# Editing a nanobody against UPF0235 protein SAMN05216241_103101

The target is UPF0235 protein SAMN05216241_103101 from Alphaproteobacteria.

Target sequence: MDGPWDQLADGLRLRVRAQPGAKADRIDGLHAHADGRPALKVRVRAPAQDGKANTALTAFLAKRWGLKKADVTLTAGQTGRDKTVHLRGDPAELAARLAADCE

Starting nanobody, numbered sequentially along the chain: QVQLVESGGALVQPGGSLRLSCAASGFTSRISAVRWYRQAPGKEREWVAGIWFRFDFLSYEDSVKGRFTISRDDARNTVYLQMNSLKPEDTAVYYCAAEVSYPDPSIPSKDYWGQGTQVTVSS

Backbone model:
């Protein structure tokens, strides 16, 4: 199942376009990543400073998709809005959980 | 394998229009996305626009939004970039890239690139 991710043996490498300082945490569907590939746009209330938005992002996604916090890891883009998030788990099951949010 | 051929680049005056074509051949059934890039003299290649076929997702770099439109003709395996209201800063070699995905998850997606087509916007 295709989505804004690369499939890995141990999960998905998800592309995320983050918006910190928003009024609510929410997912806004597909938006462009830095090189034009689709990414999931995610708003978080937390401010961008001191890694607070990054922590809020991974926590929000873990709660949204019923994953352990340890299984949701920011792997690139710590200082920018174009981020890569690793989701640990069965790739097909993860893809199914994410499908509605990619529409 | 996939081969891509860009065409349609030309010299045009500011305010003019061009339509670029990216024609794909070979194993085209696995193409999941086509993206346009450009490289101006002395600059790094930058993303311009893209289409991801599964979701009909279209995206544009901010400086071209409202002026450039990407479209496709599946019968001809061709993606177009319609460029309107061209400006001198649009001068570049334009490249298309096709992302190819494989059903075996152990095989990573690959990008295939065309050789580029020159667009020059000048009086």
């Amino acid at each position: 199942m295709d989505g804004p991710w690369d499939q890995l043996a141990d999960g998905l490498r998800l592309r995320v376009r983050a918006q910190p300082g928003a009024k609510a945490d929410r997912i806004d569907g597909l938006h462009a990543h830095a090189d034009g590939r689709p990414a999931l746009k995610v708003r978080v209330r937390a401010p961008a400073q001191d890694g607070k938005a990054n922590t809020a992002l991974t926590a929000f996604l873990a709660k949204r998709w019923g994953l352990k916090k340890a299984d949701v890891t920011l792997t690139a883009g710590q200082t920018g809005r174009d981020k890569t998030v690793h989701l640990r788990g069965d790739p097909a099951e993860l893809a199914a959980r994410l499908a509605a949010d990619c529409e | 394998q996939v081969q891509l051929v860009e065409s349609g680049g030309a010299l045009v005056q500011p305010g003019g229009s061009l339509r670029l074509s990216c024609a794909a051949s070979g194993f085209t059934s696995r193409i999941s996305a086509v993206r346009w890039y450009r490289q101006a003299p002395g600059k790094e290649r930058e993303w311009v626009a893209g289409i991801w076929f599964r979701f009909d997702f279209l995206s544009y770099e901010d400086s071209v939004k409202g002026r450039f439109t990407i479209s496709r003709d599946d019968a001809r395996n061709t993606v177009y970039l319609q460029m309107n209201s061209l400006k001198p800063e649009d001068t570049a070699v334009y490249y298309c890239a096709a992302e190819v995905s494989y059903p075996d998850p152990s095989i990573p997606s690959k990008d295939y690139w065309g050789q580029g087509t020159q667009v020059t916007v000048s009086s």

The structures and binding outcomes here are all computed predictions, not measurements.

## Trial 1: R35→Y + W52→Y

The binder's R35 (CDR1) rests against the similarly charged target R37, and its W52 (CDR2) against target P38. This variant is predicted to bind less tightly than the baseline, which remains the starting design. Its placement is uncertain. Any relief from charge repulsion may be outweighed by losing the broad tryptophan ring.

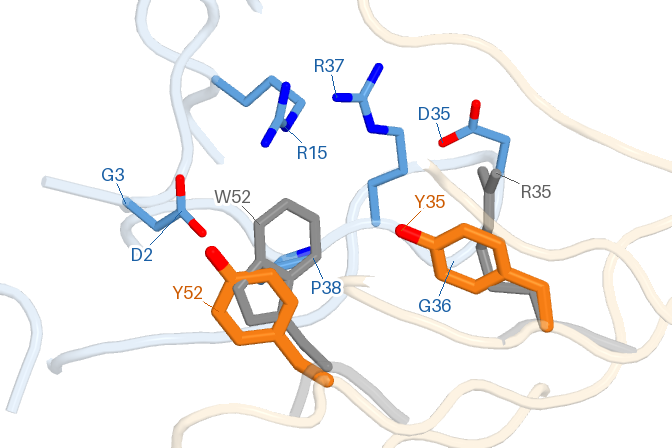
W52→Y + R35→Y overlaid on the earlier pose, with old side chains gray, new ones orange and target residues, including R37 and P38, blue. Here and below, any dashes link polar atoms that lie close in one sampled model; the text follows the consensus of the predictions, so the two can differ.

## Trial 2: F55→K + F57→L + E99→W

In CDR2, F55 touches target D2, G3, L30 and C102, while F57 covers target L30, H31, A32 and P38. CDR3's E99 forms a salt bridge with target R37. Binding is expected to decrease. No reliable pose emerges, but giving up both aromatic packing and a charge pair is a plausible cause.

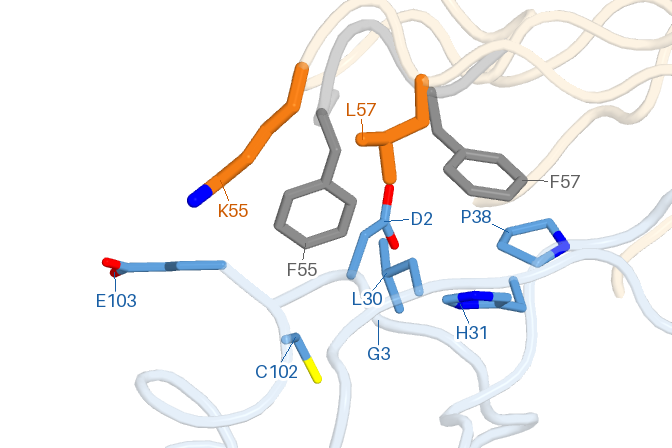
F57→L + F55→K overlaid on the earlier pose, near target L30, H31, P38 and C102.

## Trial 3: R54→N + F57→I

CDR2's R54 lies against target D2 and hydrogen-bonds to its backbone, and F57 covers the target's L30/P38 patch. Next to the baseline, the variant is predicted to bind worse. Its contacts are unresolved. Asparagine may lack arginine's reach, and branched isoleucine may fit less well than a flat ring.

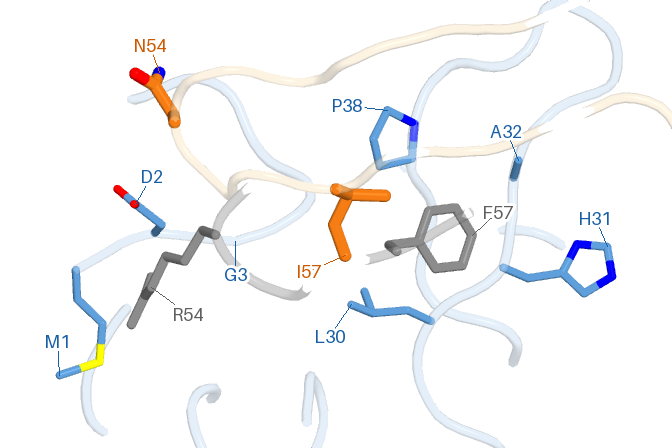
F57→I + R54→N near target D2, L30, H31 and P38.

## Trial 4: W52→S + F57→V

Both of these CDR2 aromatics lean on target P38. The variant is dropped, as modeled binding is worse. It has no dependable pose, though such small replacements would probably leave the proline poorly covered.

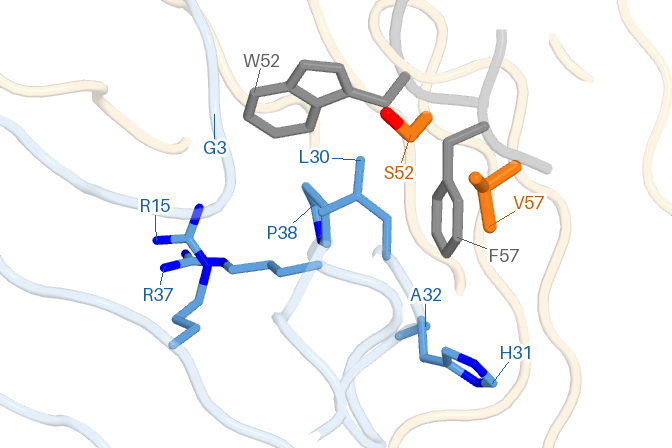
F57→V + W52→S near target L30, R37 and P38.

## Trial 5: Y102→G + K110→E

Neither CDR3 residue keeps a contact with the target. The variant is predicted to bind about as tightly as the baseline and is not carried forward. Ring removal and charge reversal seem tolerated together, although the binding geometry is uncertain.

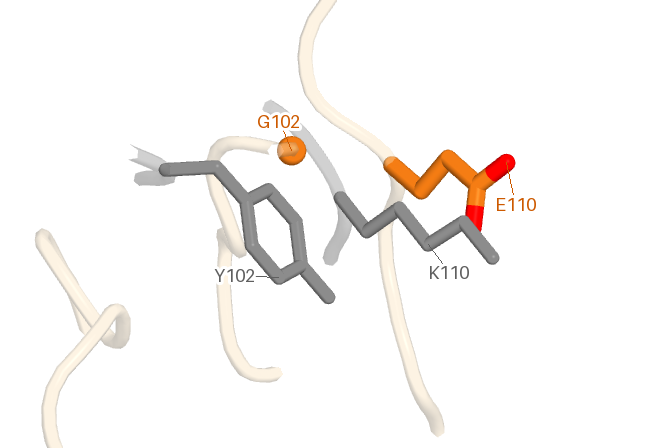
Y102→G + K110→E, with no target residue close enough to draw.

## Trial 6: L58→K

L58 sits in CDR2 between the binder's contact residues F57 and S59, without engaging the target itself. Binding is expected to increase, so K58 enters the baseline. The lysine makes no lasting contact either, and binder F55 loses touch with target D2 and G3. A charged side chain may suit an exposed position better, but the contacts don't explain the gain.

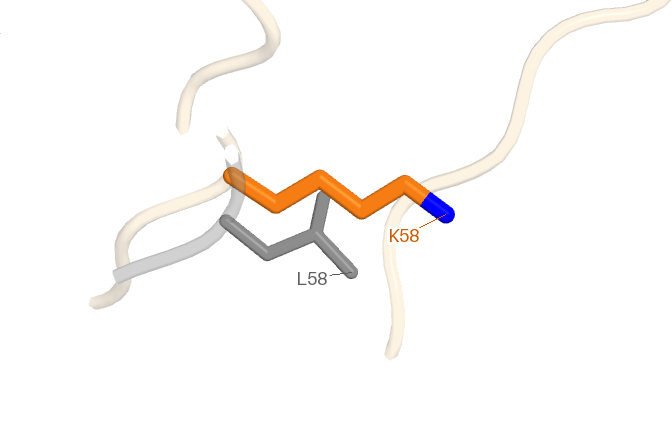
L58→K, with no target residue in drawing range.

## Trial 7: T28→I + A33→S + D56→N

T28 and A33 in CDR1 and D56 in CDR2 all lack stable target contacts. Next to the new baseline, predicted binding is far worse. The variant cannot be placed reliably. The cause may be indirect, such as a change in loop shape.

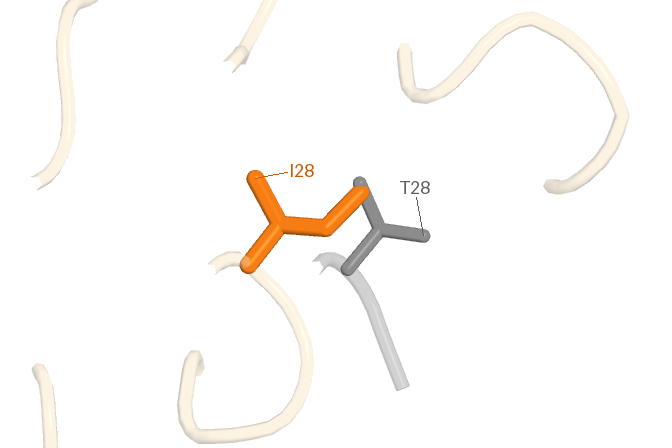
T28→I, with no target residue near enough to show.

## Trial 8: T28→I + S106→L

Hydrophobic side chains replace small polar ones in CDR1 and CDR3, neither of which consistently touches the target. This one is dropped, with far worse computed binding. No trustworthy pose is available to explain the loss.

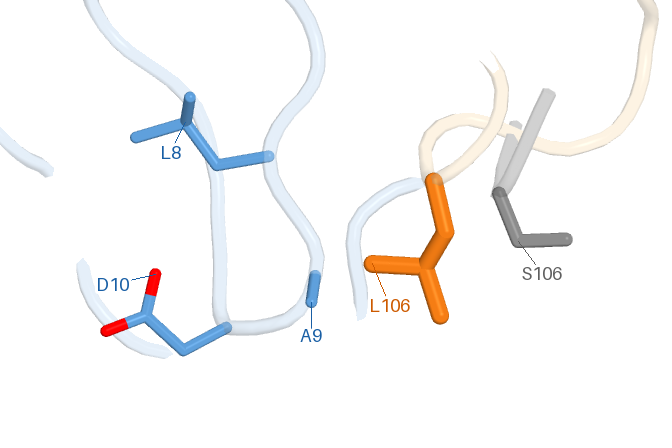
S106→L overlaid on the earlier pose, near target L8, A9 and D10.

## Trial 9: A33→S + S106→L

The same CDR3 leucine now comes with an added hydroxyl in CDR1, again at positions without regular target contact. The variant is predicted to bind far less tightly than the baseline. Its interface is unresolved, and the pairing doesn't separate the effects of the edits.

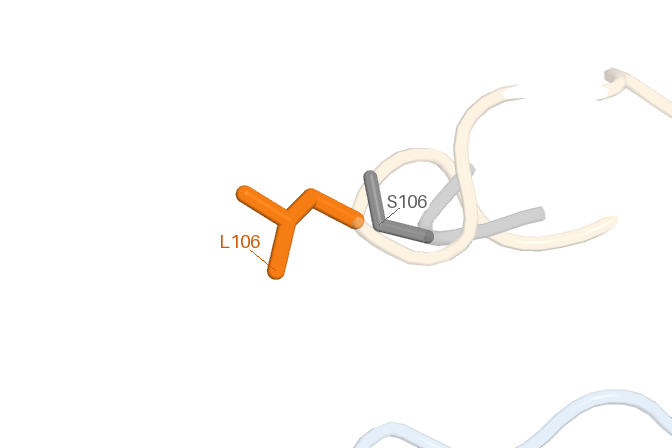
S106→L, with no target residue close enough to draw.

## Trial 10: S32→E + F53→R

CDR1's S32 grazes target D2, while CDR2's F53 has no consistent target partner. Binding is expected to fall sharply. With no settled pose, the reasons are tentative: glutamate could repel target D2, or the lost ring could have supported CDR2.

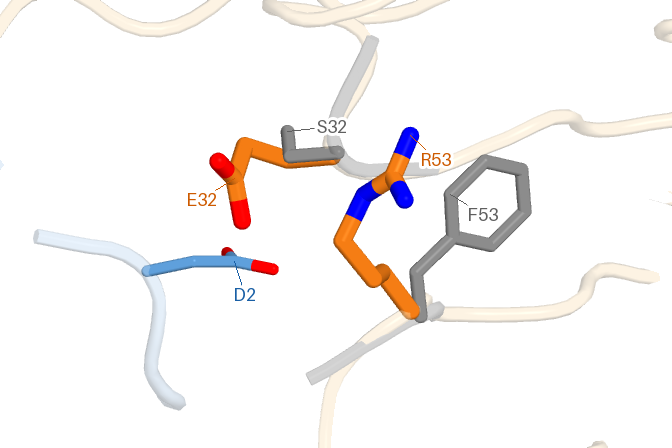
S32→E + F53→R overlaid on the earlier pose, near target D2.

## Trial 11: F55→L + F57→R

Binder F55 now touches target L30 and C102, and binder F57 still covers the L30/P38 patch. Compared with the baseline, modeled binding is worse. The new contacts are uncertain, but this largely nonpolar surface probably suits phenyl rings better than a smaller leucine and a charged arginine.

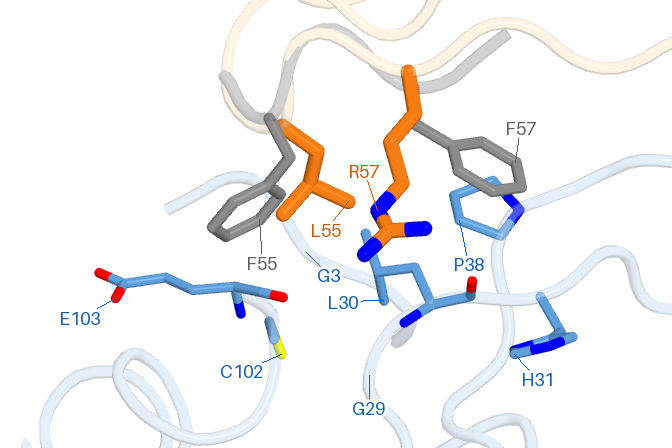
F55→L + F57→R overlaid on the earlier pose, near target L30, H31, P38 and C102.

## Trial 12: S106→L

Here CDR3's S106, which holds no target contact, changes alone. The variant is dropped because predicted binding is worse, and no clear pose shows why. The loss is smaller than in trials 8 and 9, suggesting that T28→I and A33→S each added a cost there.

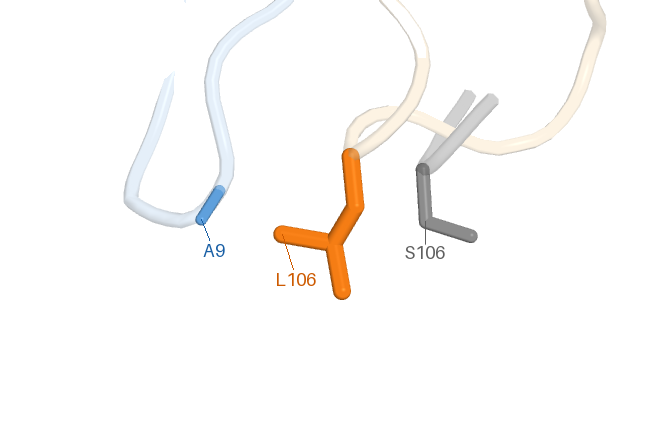
S106→L near target A9.

## Trial 13: S32→A + R54→Y + F57→E

Binder S32 brushes target D2, binder R54 hydrogen-bonds to that residue's backbone, and binder F57 sits on the L30/P38 patch. The variant is predicted to bind much less tightly. Its position is poorly defined. Burying glutamate against nonpolar groups would probably be costly, and tyrosine may not reproduce arginine's hydrogen bond.

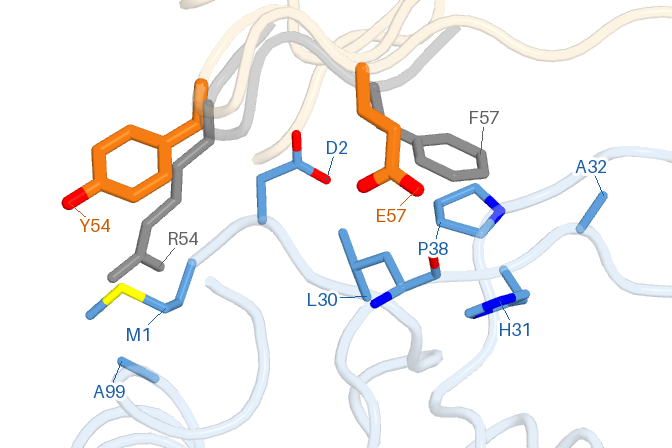
F57→E + R54→Y overlaid on the earlier pose, near target D2, L30, H31 and P38.

## Trial 14: S29→F + S106→L + K110→E

S29 in CDR1 and S106 and K110 in CDR3 have no persistent target contacts. Binding is expected to increase greatly, and all three edits join the baseline.

L106 now rests on target A9, while the binder's F29 and E110 still have no stable partner. Elsewhere, binder R30 gains a salt bridge to target D2, F55 regains target G3, and S59 settles against target G36. Since the leucine was unfavorable alone, F29, E110 or both may position the loops so that it becomes useful.

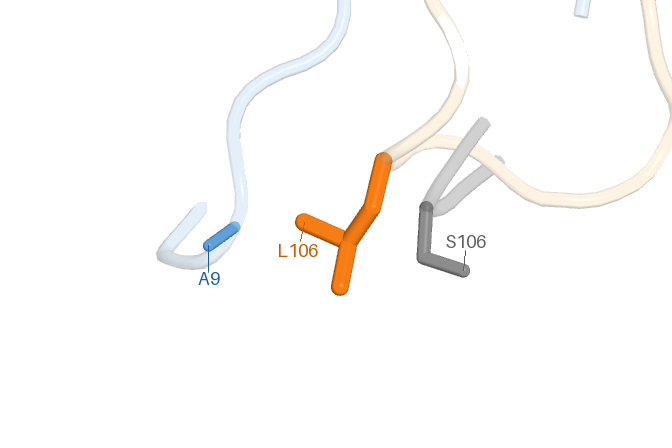
S106→L beside target A9.

## Trial 15: S101→R + S109→G

In CDR3, S101 only skims target D2, and S109 has no regular contact. Next to the baseline, this variant is predicted to bind better, so both edits are carried forward.

Binder L106 extends its packing to target L8, while F55 loses target G3. The new R101 lies near target R37, a like-charge pairing that doesn't explain an improvement. Glycine's flexibility may help CDR3 settle, but neither edit is tested alone.

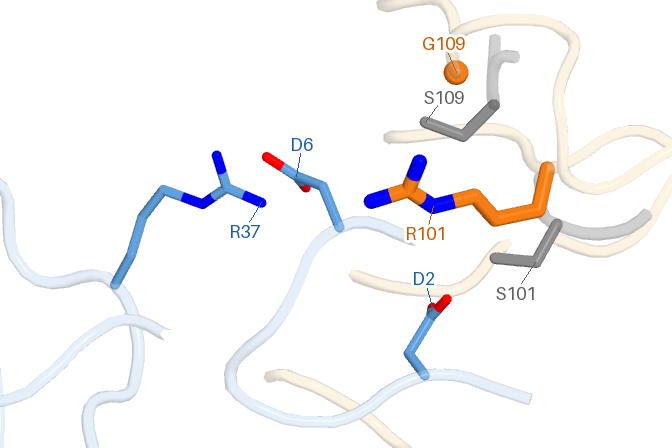
S101→R + S109→G with target D2, D6 and R37.

## Trial 16: R101→H + P105→Y

CDR3's R101 neighbors target R37, and its P105 rests on target Q7. The variant is dropped for weaker predicted binding.

H101 just reaches target D2. Y105 hydrogen-bonds to target Q7 and lies against both it and target P91, but binder L106 loses target L8 and A9. The rigid proline may be what keeps the adjacent leucine in place.

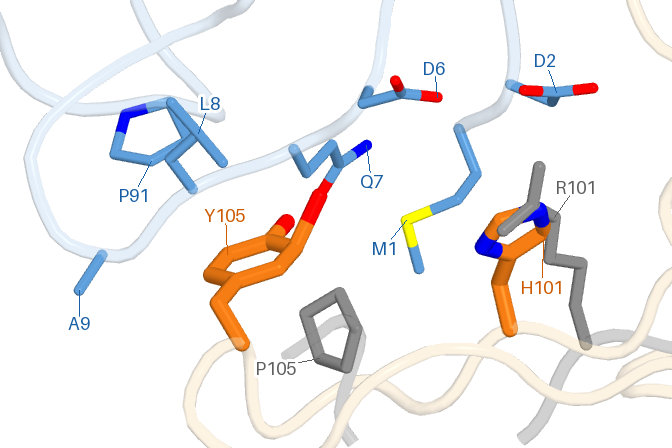
P105→Y + R101→H near target D2, Q7, L8, A9 and P91.

## Trial 17: R30→G + W52→F + L106→T

CDR1's R30 pairs with target D2, W52 now spans target G36, R37 and P38, and L106 covers target L8 and A9. The variant is predicted to bind less tightly than the baseline.

G30 loses the salt bridge, T106 retains only target A9, and binder R101 is no longer close to target R37. Because F52 keeps the tryptophan's partners, the lost charge pair and reduced CDR3 packing are the likelier causes.

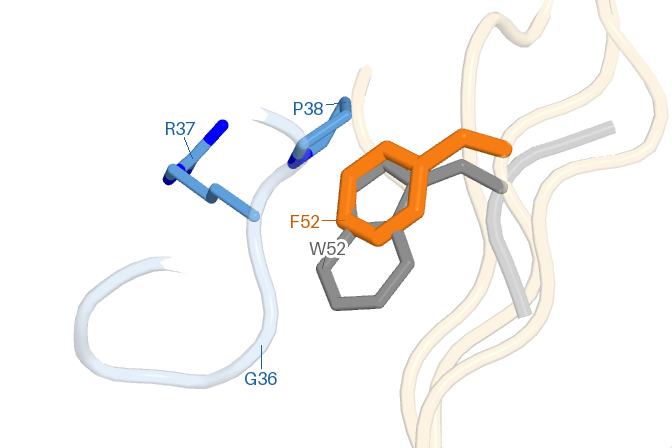
W52→F against target G36, R37 and P38.

## Trial 18: S32→R + W52→D

Binder S32 lightly touches target D2, and W52 lies along target G36 to P38. Binding is expected to decrease.

R32 forms a salt bridge with target D2, but binder R30 loses its own. D52 keeps only target P38, and F55 loses target C102 and E103. Binder R35 gains packing against target G36 and R37, plus a hydrogen bond to the G36 backbone. Those additions apparently cannot replace the aromatic packing.

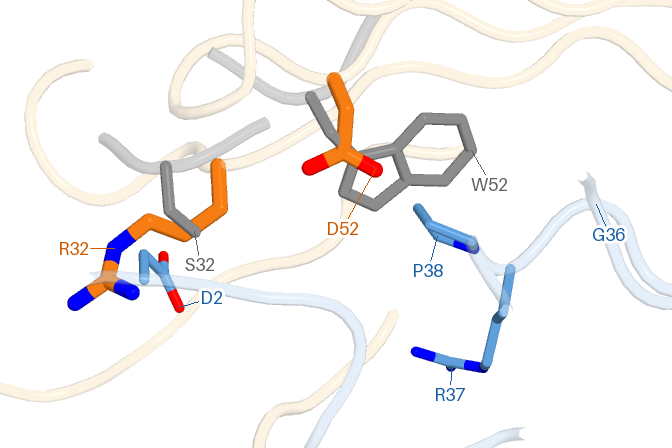
W52→D + S32→R near target D2, G36, R37 and P38.

## Trial 19: W52→D + R54→I + R101→A

Binder W52 covers target G36 to P38, R54 touches target M1 and D2 and bonds to the latter's backbone, and R101 sits near target R37. Against the baseline, predicted binding is far worse. No credible pose results. Aspartate lacks tryptophan's broad surface and isoleucine's side chain cannot donate a hydrogen bond, so CDR2 probably loses much of its hold.

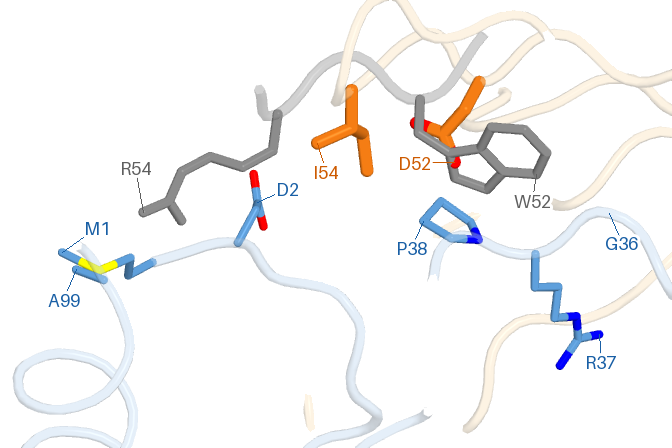
W52→D + R54→I near target M1, D2, G36, R37 and P38.

## What this target wants from a binder

The best design comes from trial 15 and carries S29→F + L58→K + S101→R + S106→L + S109→G + K110→E. It is predicted to bind far better than the start, with moderate confidence in the modeled interface.

Final sequence: QVQLVESGGALVQPGGSLRLSCAASGFTFRISAVRWYRQAPGKEREWVAGIWFRFDFKSYEDSVKGRFTISRDDARNTVYLQMNSLKPEDTAVYYCAAEVRYPDPLIPGEDYWGQGTQVTVSS

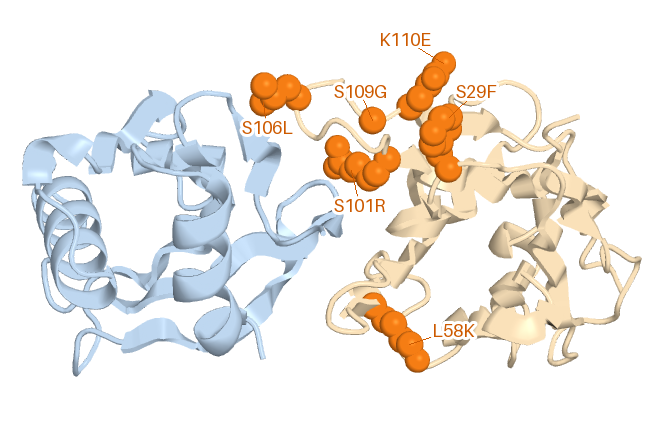
The final complex, with the target pale blue, the binder pale orange and side chains that differ from the start as orange spheres.

The predictions favor an aromatic CDR2: W52 on target G36 to P38, F55 on target L30, C102 and E103, and F57 on target L30 to A32 and P38. Every variant that changes these rings fares worse, although each carries several edits. Beside them, framework W47 touches target G36, and binder S59 hydrogen-bonds to that glycine's backbone.

Around this core, the models favor complementary polar groups: R30 for the charge of target D2, R54 for its backbone, and acidic E99 for target R37. CDR3 adds nonpolar packing through P105 on target Q7 and L106 on target L8 and A9, though the leucine appears in improved designs only alongside F29 and E110. Binder K58 improves predicted binding without a stable contact.

The predictions argue against shrinking or charging the CDR2 contact rings, removing the salt bridges, or adding a contact at the expense of existing packing. They also suggest caution at binder T28 and A33, where edits appear costly even without direct contact with the target.